Target, dynein light chain: MASAMPPAENMPEKKEKLEPQIKSVDMSEDMQAEAIEVAQEAMEKNTIEKDIAQHIKREFDQRKGATWHCIVGRNFGSFVTHETKHFIYFYLGHVAILLFKTQ

Starting minibinder: PPKYNENGKPLVPITIILYDKKTKEKRKFEYDVEKGKEFPVEIPFKGNTFSFVLPPKRPLKIIIIQ

All structures and binding effects described here are computed predictions, not measurements.

## Round 1: K57T

With K57T in place, the target is predicted to be engaged far worse than by the reference, the best design so far, which is here the starting binder. The binder's Lys57 sits in a loop and only brushes target Ala66, Thr67 and Gln103. Threonine adds a hydrogen bond to the Gln103 backbone, so the contacts do not explain the loss. Lysine stays.

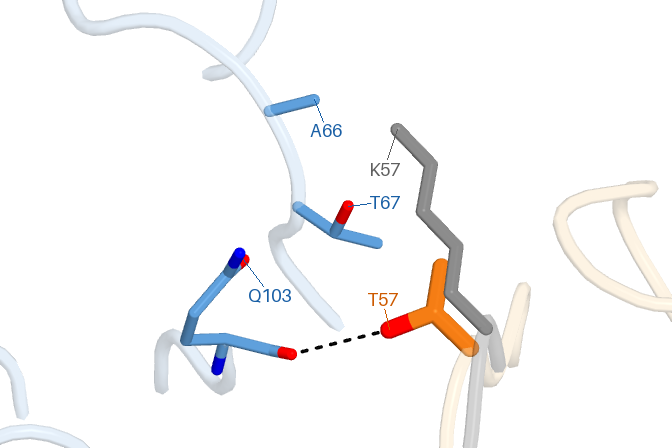
K57T near target Ala66, Thr67 and Gln103, with the old side chain in gray, the new one in orange and target residues in blue. In every panel, a dashed line is a polar contact in that particular model; only those that persist from model to model count as bonds in the text.

## Round 2: V41I

V41I in the binder produces tighter predicted binding than the reference. Neither valine nor isoleucine at this strand 3 position makes lasting contact with the target. The extra methyl group may improve packing within the binder, but nothing at the interface accounts for the gain. V41I is carried forward.

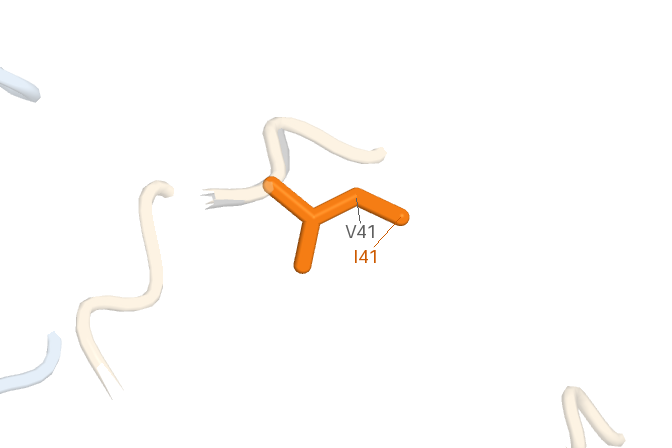
V41I, with no target residue near enough to draw.

## Round 3: N48Q, P55Y and I62L

In the variant with N48Q, P55Y and I62L, the modelled bond with the target is far weaker than in the reference. On binder strand 4, Gln48 lies against target Arg74 and hydrogen-bonds to its backbone, where asparagine only grazes it. In the following loop, Tyr55 keeps proline's contacts with target Lys57 and Thr67 but trades packing against His69 for a backbone hydrogen bond. On strand 5, Leu62 keeps target Val80 and exchanges Ile71 for Phe100.

Elsewhere, binder Ser51 gains a hydrogen bond to the target's Lys50 backbone. The bulky tyrosine or the lost Ile71 contact could outweigh such gains, though neither is isolated. All three replacements are dropped.

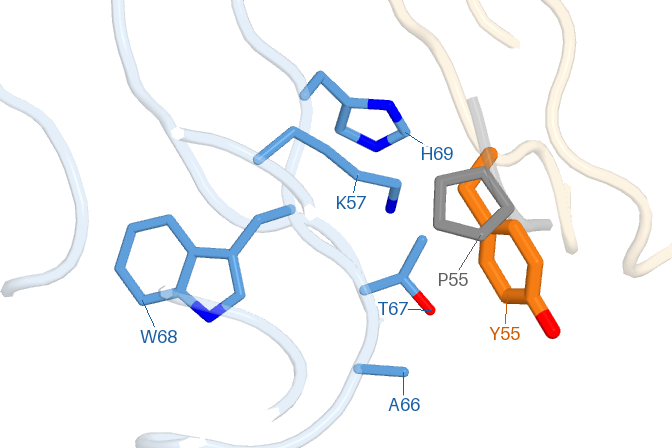
P55Y beside target Lys57, Ala66, Thr67, Trp68 and His69.

## Round 4: K46G

With K46G, the target is expected to be held about as well as by the reference. This binder loop position has no persistent target contact as either lysine or glycine, which suggests that its side chain is dispensable. The reference is unchanged.

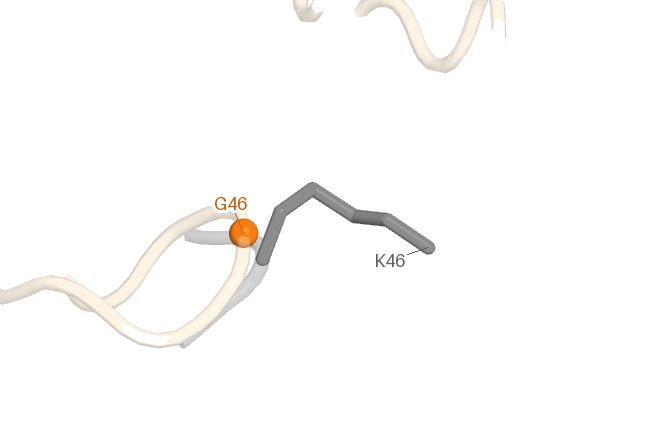
K46G, with no target residue within drawing range.

## Round 5: P55F, L60I and I65L

Together, P55F, L60I and I65L produce far looser computed binding than the reference. Binder Phe55 behaves like the earlier tyrosine, resting on target Lys57 and Thr67 with a backbone hydrogen bond to His69. On binder strand 5, Leu60 packs against target Phe100, whereas Ile60 merely skims His69. Binder Leu65 preserves the backbone pairing with target Gly77 and the contact with Phe79, and adds packing on Gly77. Binder Glu38 also stops packing against target Arg58.

An aromatic residue at 55 is again a suspect, but the lost Phe100 contact could equally be responsible. None of these replacements is kept.

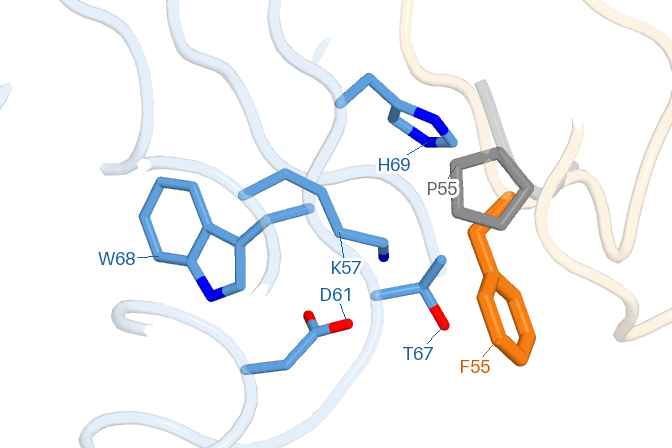
P55F among target Lys57, Asp61, Thr67, Trp68 and His69.

## Round 6: F50N, V53L and I62R

In the variant carrying F50N, V53L and I62R, the predicted association is far weaker than in the reference. The variant cannot be placed reliably on the target, so only the old contacts are known. Binder Phe50 rests on target Phe76, and binder Ile62 on target Ile71 and Val80. Binder Val53 fits against Ala53, Gln54 and Lys57 of a target helix while pairing its backbone with Cys70.

Putting polar and charged groups at hydrophobic sites plausibly disrupts the interface, and leucine may crowd the helix, but the effects cannot be separated. The reference stands.

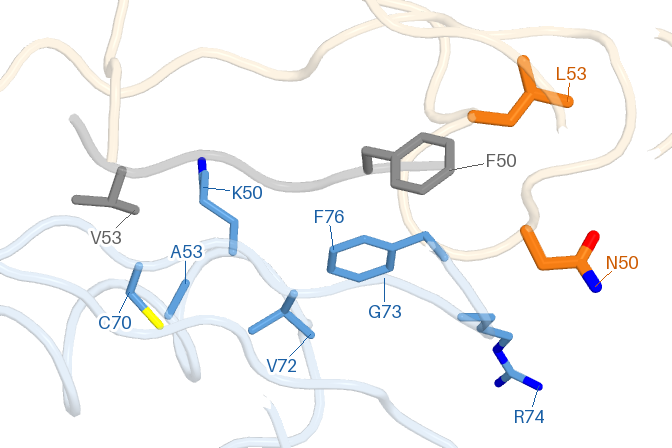
V53L and F50N, with the variant laid onto the earlier design's pose, near target Lys50, Ala53, Cys70, Val72 and Phe76.

## Round 7: K46G, N48Q and T49K

With K46G, N48Q and T49K in place, the target is predicted to be engaged better than by the reference. Binder Gly46 still has no steady partner, and Lys49, like the threonine it replaces, only grazes target Glu49, Val72 and Gly73. The visible change is at binder position 48, where asparagine hardly reaches target Arg74. The longer glutamine lies against it and hydrogen-bonds to the backbones of Arg74 and Asn75.

That reach is a plausible source of the gain, although N48Q is not tested alone and also appears in the much poorer variant of round 3. All three replacements enter the reference.

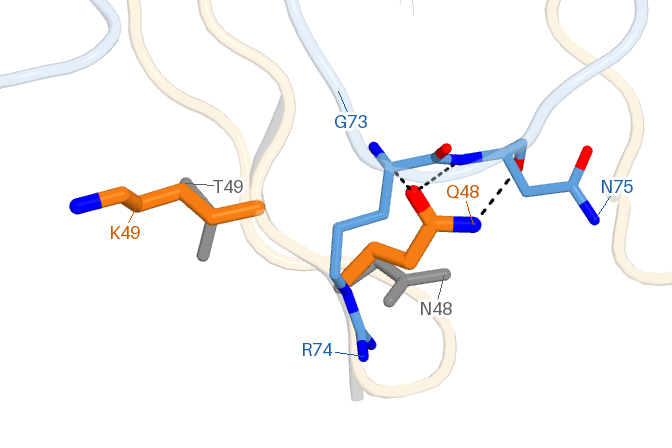
N48Q and T49K next to target Gly73, Arg74 and Asn75.

## Round 8: Q48K, F50L and V53A

Compared with the reference, Q48K, F50L and V53A give much looser modelled binding. Binder Lys48 loses glutamine's hydrogen bonds and brings a positive charge close to target Arg74. Binder Leu50 still touches target Phe76 and adds Gly73, while Ala53 keeps valine's partners with a smaller side chain. Binder Pro55 loses its packing on target His69.

Charge repulsion and reduced hydrophobic bulk may both contribute, despite new contacts elsewhere, such as binder Ile62 with target Phe100. The set is discarded.

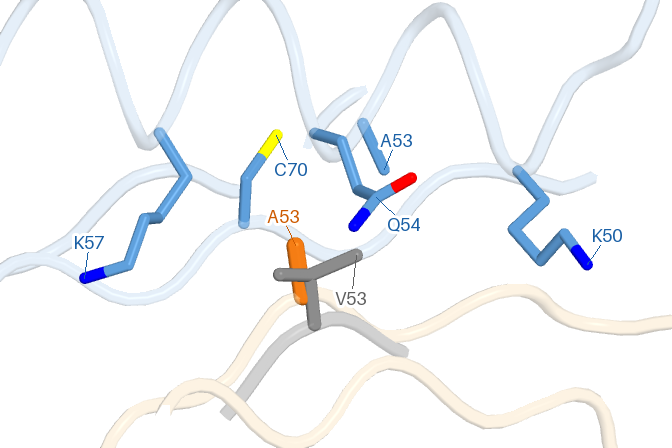
V53A facing target Lys50, Ala53, Gln54, Lys57 and Cys70.

## Round 9: I63F

In the I63F variant, the computed bond with the target is about as strong as in the reference. Either residue on binder strand 5 pairs its backbone with target Phe79 and leans against it, and elsewhere binder Pro40 loses contact with target Lys50. The ring appears to offer no advantage over isoleucine, so Ile63 stays.

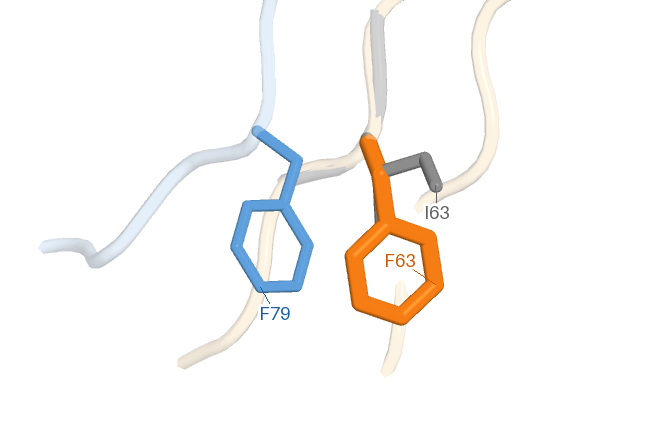
I63F against target Phe79.

## Round 10: L54F

With L54F, the target is expected to be held far less well than by the reference. Leu54, on binder strand 4, rests on target His69. Phenylalanine keeps that contact and extends to Ile71, but the neighbouring binder Pro55 loses its own packing on His69. The larger ring may disturb a close fit even as it touches more of the target. Leucine is retained.

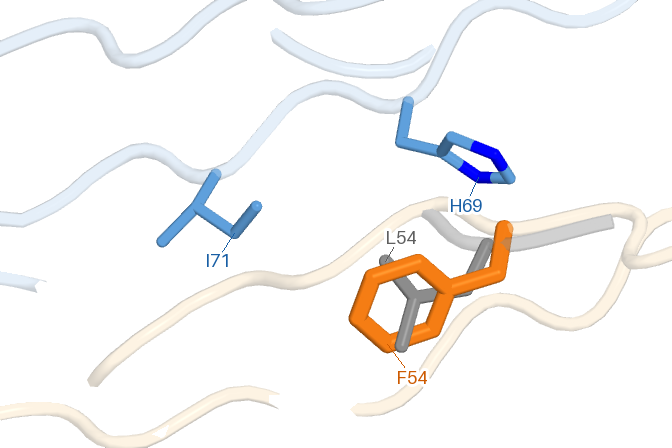
L54F over target His69 and Ile71.

## Round 11: E42L

E42L produces far looser predicted binding than the reference. Glu42, on binder strand 3, lies against target Lys50, whereas leucine finds no lasting partner, and binder Ser51 also stops packing on that lysine. Although no salt bridge is seen, an acidic side chain probably suits this positively charged neighbour better than a hydrophobic one. Glu42 stays.

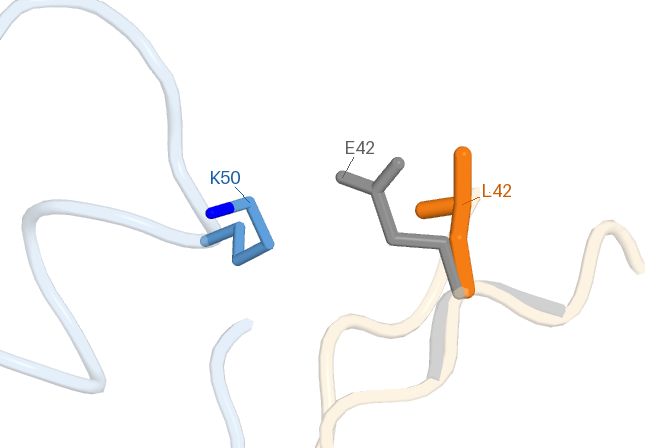
E42L near target Lys50.

## Round 12: P55T

In the P55T variant, the modelled bond with the target is stronger than in the reference. The binder's proline packs against target Lys57, Thr67 and His69. Threonine keeps the Thr67 contact, hydrogen-bonds to Lys57 and makes a backbone hydrogen bond to His69. Binder Glu38 and Pro40 lose their packing on target Arg58 and Lys50, respectively.

Replacing proline frees a backbone NH, but the tyrosine and phenylalanine variants also bond to His69 and fare badly, albeit alongside other replacements. Threonine's advantage may therefore lie in combining that bond with a small, polar side chain. P55T is carried forward.

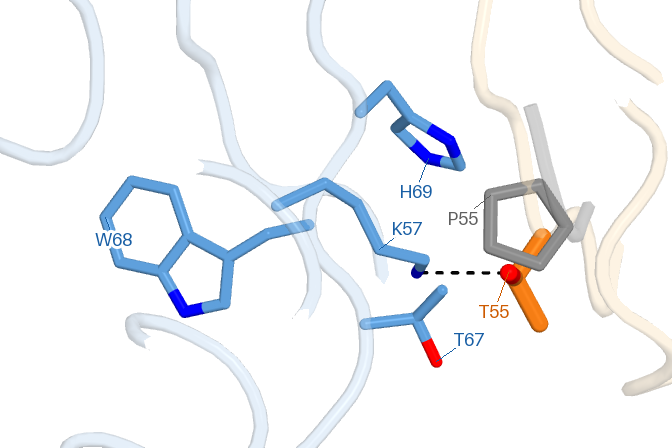
P55T beside target Lys57, Thr67, Trp68 and His69.

## Round 13: L54V, L60V and I64V

With L54V, L60V and I64V in place, predicted engagement of the target is far worse than with the reference. Binder Val54 and Val64 still touch target His69 and Phe76, respectively. Binder Leu60 packs against target His69 and Phe100, but Val60 only skims His69 and Thr102.

Shortening three hydrophobic side chains probably leaves the interface underfilled, though no one replacement can be blamed. A new hydrogen bond from binder Ser51 to the target's Lys50 backbone does not compensate, and the reference is kept.

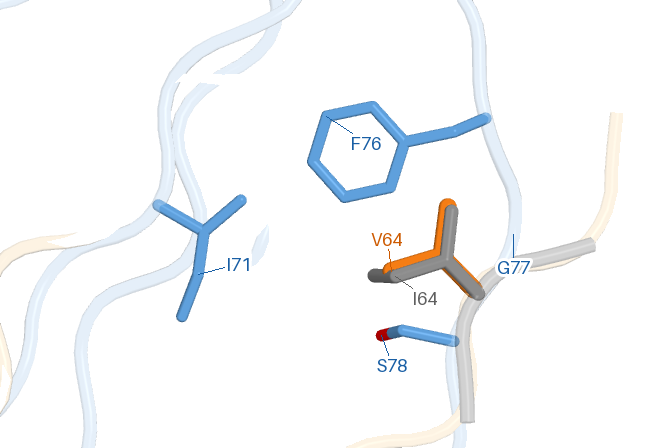
I64V near target Ile71, Phe76, Gly77 and Ser78.

## Round 14: I65V

I65V gives computed binding roughly equivalent to that of the reference. On binder strand 5, valine preserves both the backbone pairing with target Gly77 and the packing on Phe79, while binder Arg58 loses contact with target Gln103. Isoleucine's extra carbon seems to matter little here. The replacement is not adopted.

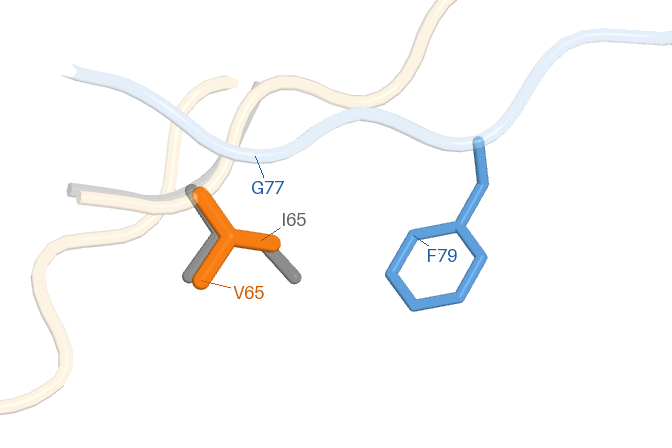
I65V alongside target Gly77 and Phe79.

## Round 15: I62Y

In the I62Y variant, the bond with the target is predicted to be far weaker than in the reference. Binder Ile62 sits in a hydrophobic patch formed by target Ile71, Val80 and Phe100. Tyrosine loses Ile71, and binder Leu60 comes away from target His69 and Phe100, although binder Lys57 gains a hydrogen bond to target Thr67. The long ring with its polar tip probably fits poorly and displaces its neighbour. Ile62 stays.

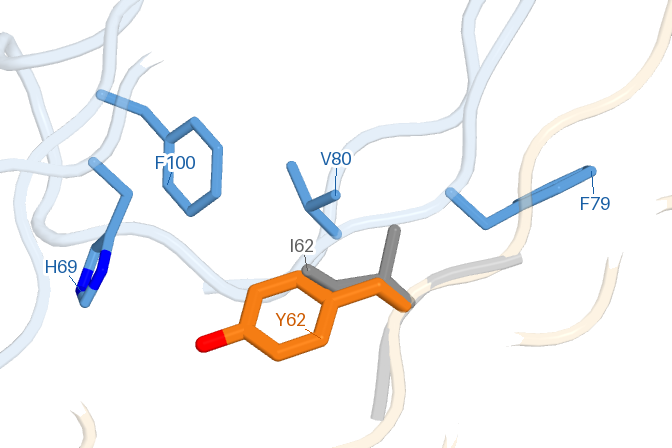
I62Y, with the old binder laid onto the new pose, near target His69, Phe79, Val80 and Phe100.

## Round 16: T15E

With T15E, the target is expected to be engaged about as well as by the reference. Neither residue at this position on binder strand 1 stays in contact with the target. Binder Glu38 regains packing on target Arg58 without evident benefit, and Thr15 is retained.

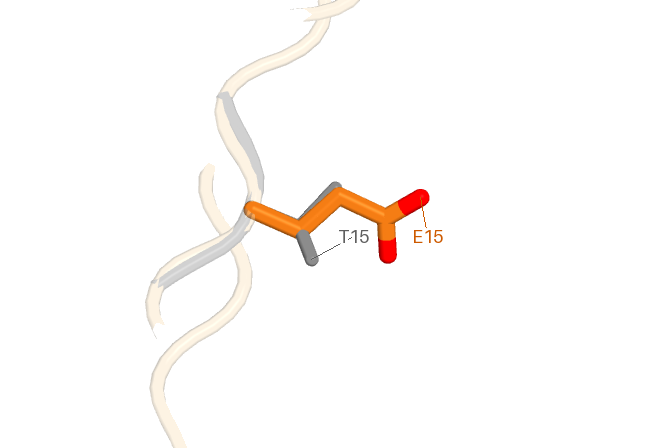
T15E, with no target residue close enough to show.

## Round 17: I64W

Compared with the reference, I64W produces much looser modelled binding. Ile64, on binder strand 5, rests on target Phe76, whereas tryptophan lies against Phe79 and Tyr89. Binder Phe50 also loses Phe76, and binder Leu60 and Arg58 lose target His69 and Gln103, respectively.

New contacts appear, including backbone pairing between binder Ile63 and target Val80, but the bulky indole seems to rearrange the interface at the expense of the packing around Phe76. The replacement is dropped.

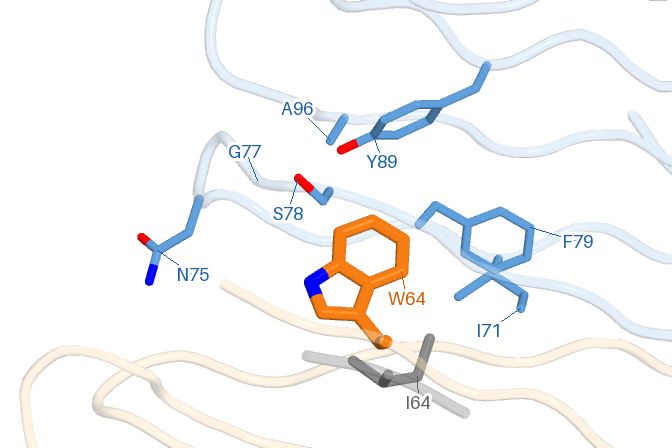
I64W among target Ile71, Asn75, Gly77, Ser78, Phe79, Tyr89 and Ala96.

## Round 18: K57H

In the K57H variant, the computed association is about as strong as in the reference. Where the binder's lysine only brushes the target, histidine packs against target Thr67 and hydrogen-bonds to it. Meanwhile binder Arg58 loses target Gln103 and binder Leu60 loses target Phe100, so gains and losses may cancel. Lysine is kept.

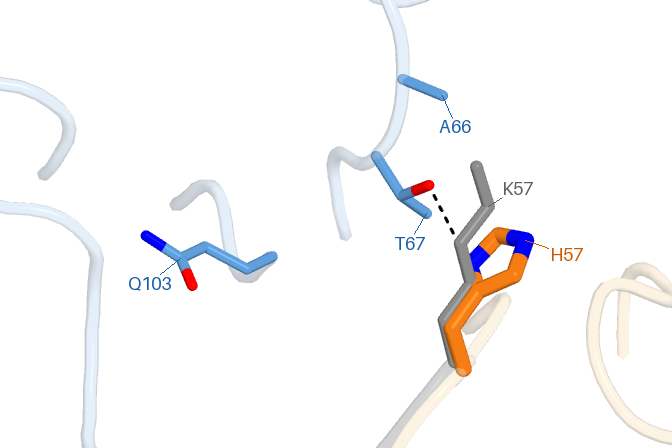
K57H near target Ala66, Thr67 and Gln103.

## Round 19: E38D

With E38D in place, the target is predicted to be held about as well as by the reference. Glu38, in a binder loop, hydrogen-bonds to target Gln54, lies against Lys57 and forms a salt bridge with Arg58. The shorter aspartate forms salt bridges with target Lys57 and Arg58, but gives up the Gln54 bond and sits near the like charge of Asp61. Binder Leu60 also loses target Phe100. These changes appear to balance, and Glu38 stays.

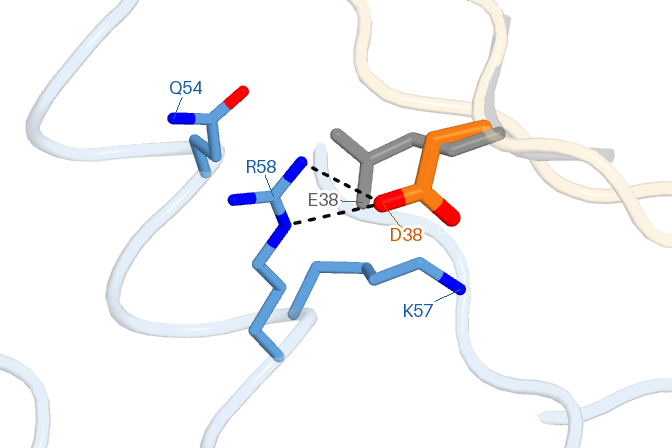
E38D facing target Gln54, Lys57 and Arg58.

## What the target wants from a binder

The best design is the reference from round 12, which carries V41I, K46G, N48Q, T49K and P55T. It is predicted to bind far better than the starting binder, and its interface is modelled with confidence.

Final design: PPKYNENGKPLVPITIILYDKKTKEKRKFEYDVEKGKEFPIEIPFGGQKFSFVLTPKRPLKIIIIQ

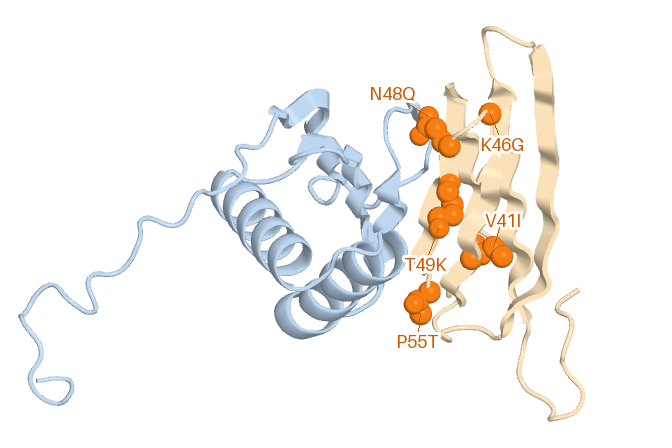
The whole final complex, with the target in pale blue, the binder in pale orange and side chains that differ from the start as orange spheres.

The predictions favor a binder that pairs its strands with the target's backbone. Binder Ser51 and Val53 pair with target Val72 and Cys70, and binder Ile63 and Ile65 with target Phe79 and Gly77. The latter two positions allow some freedom, accepting phenylalanine at 63 and valine at 65.

Around this framework, the models prefer hydrophobic side chains of closely matched size: binder Phe50 and Ile64 on target Phe76, Phe52 on target Ile71, Val53 against the target helix, Leu54 on target His69, Leu60 on target His69 and Phe100, and Ile62 among target Ile71, Val80 and Phe100. The aromatic replacements tried at 54, 62 and 64 are each very costly. Shrinking this hydrophobic set or making it polar also looks unfavorable, though that evidence comes only from combined replacements.

At the edges, the predictions favor polar partners: an acidic residue at binder position 38 facing target Lys57 and Arg58, glutamate at 42 beside target Lys50, threonine at 55 bonding to target Lys57 and His69, and probably glutamine at 48 reaching the backbone of target Arg74 and Asn75. Leucine at 42 is best avoided, as are, less certainly, a positive charge at 48 and aromatic rings at 55. For reasons the contacts do not reveal, the models also prefer isoleucine to valine at binder position 41 and disfavor threonine at binder position 57, where lysine and histidine serve about equally well.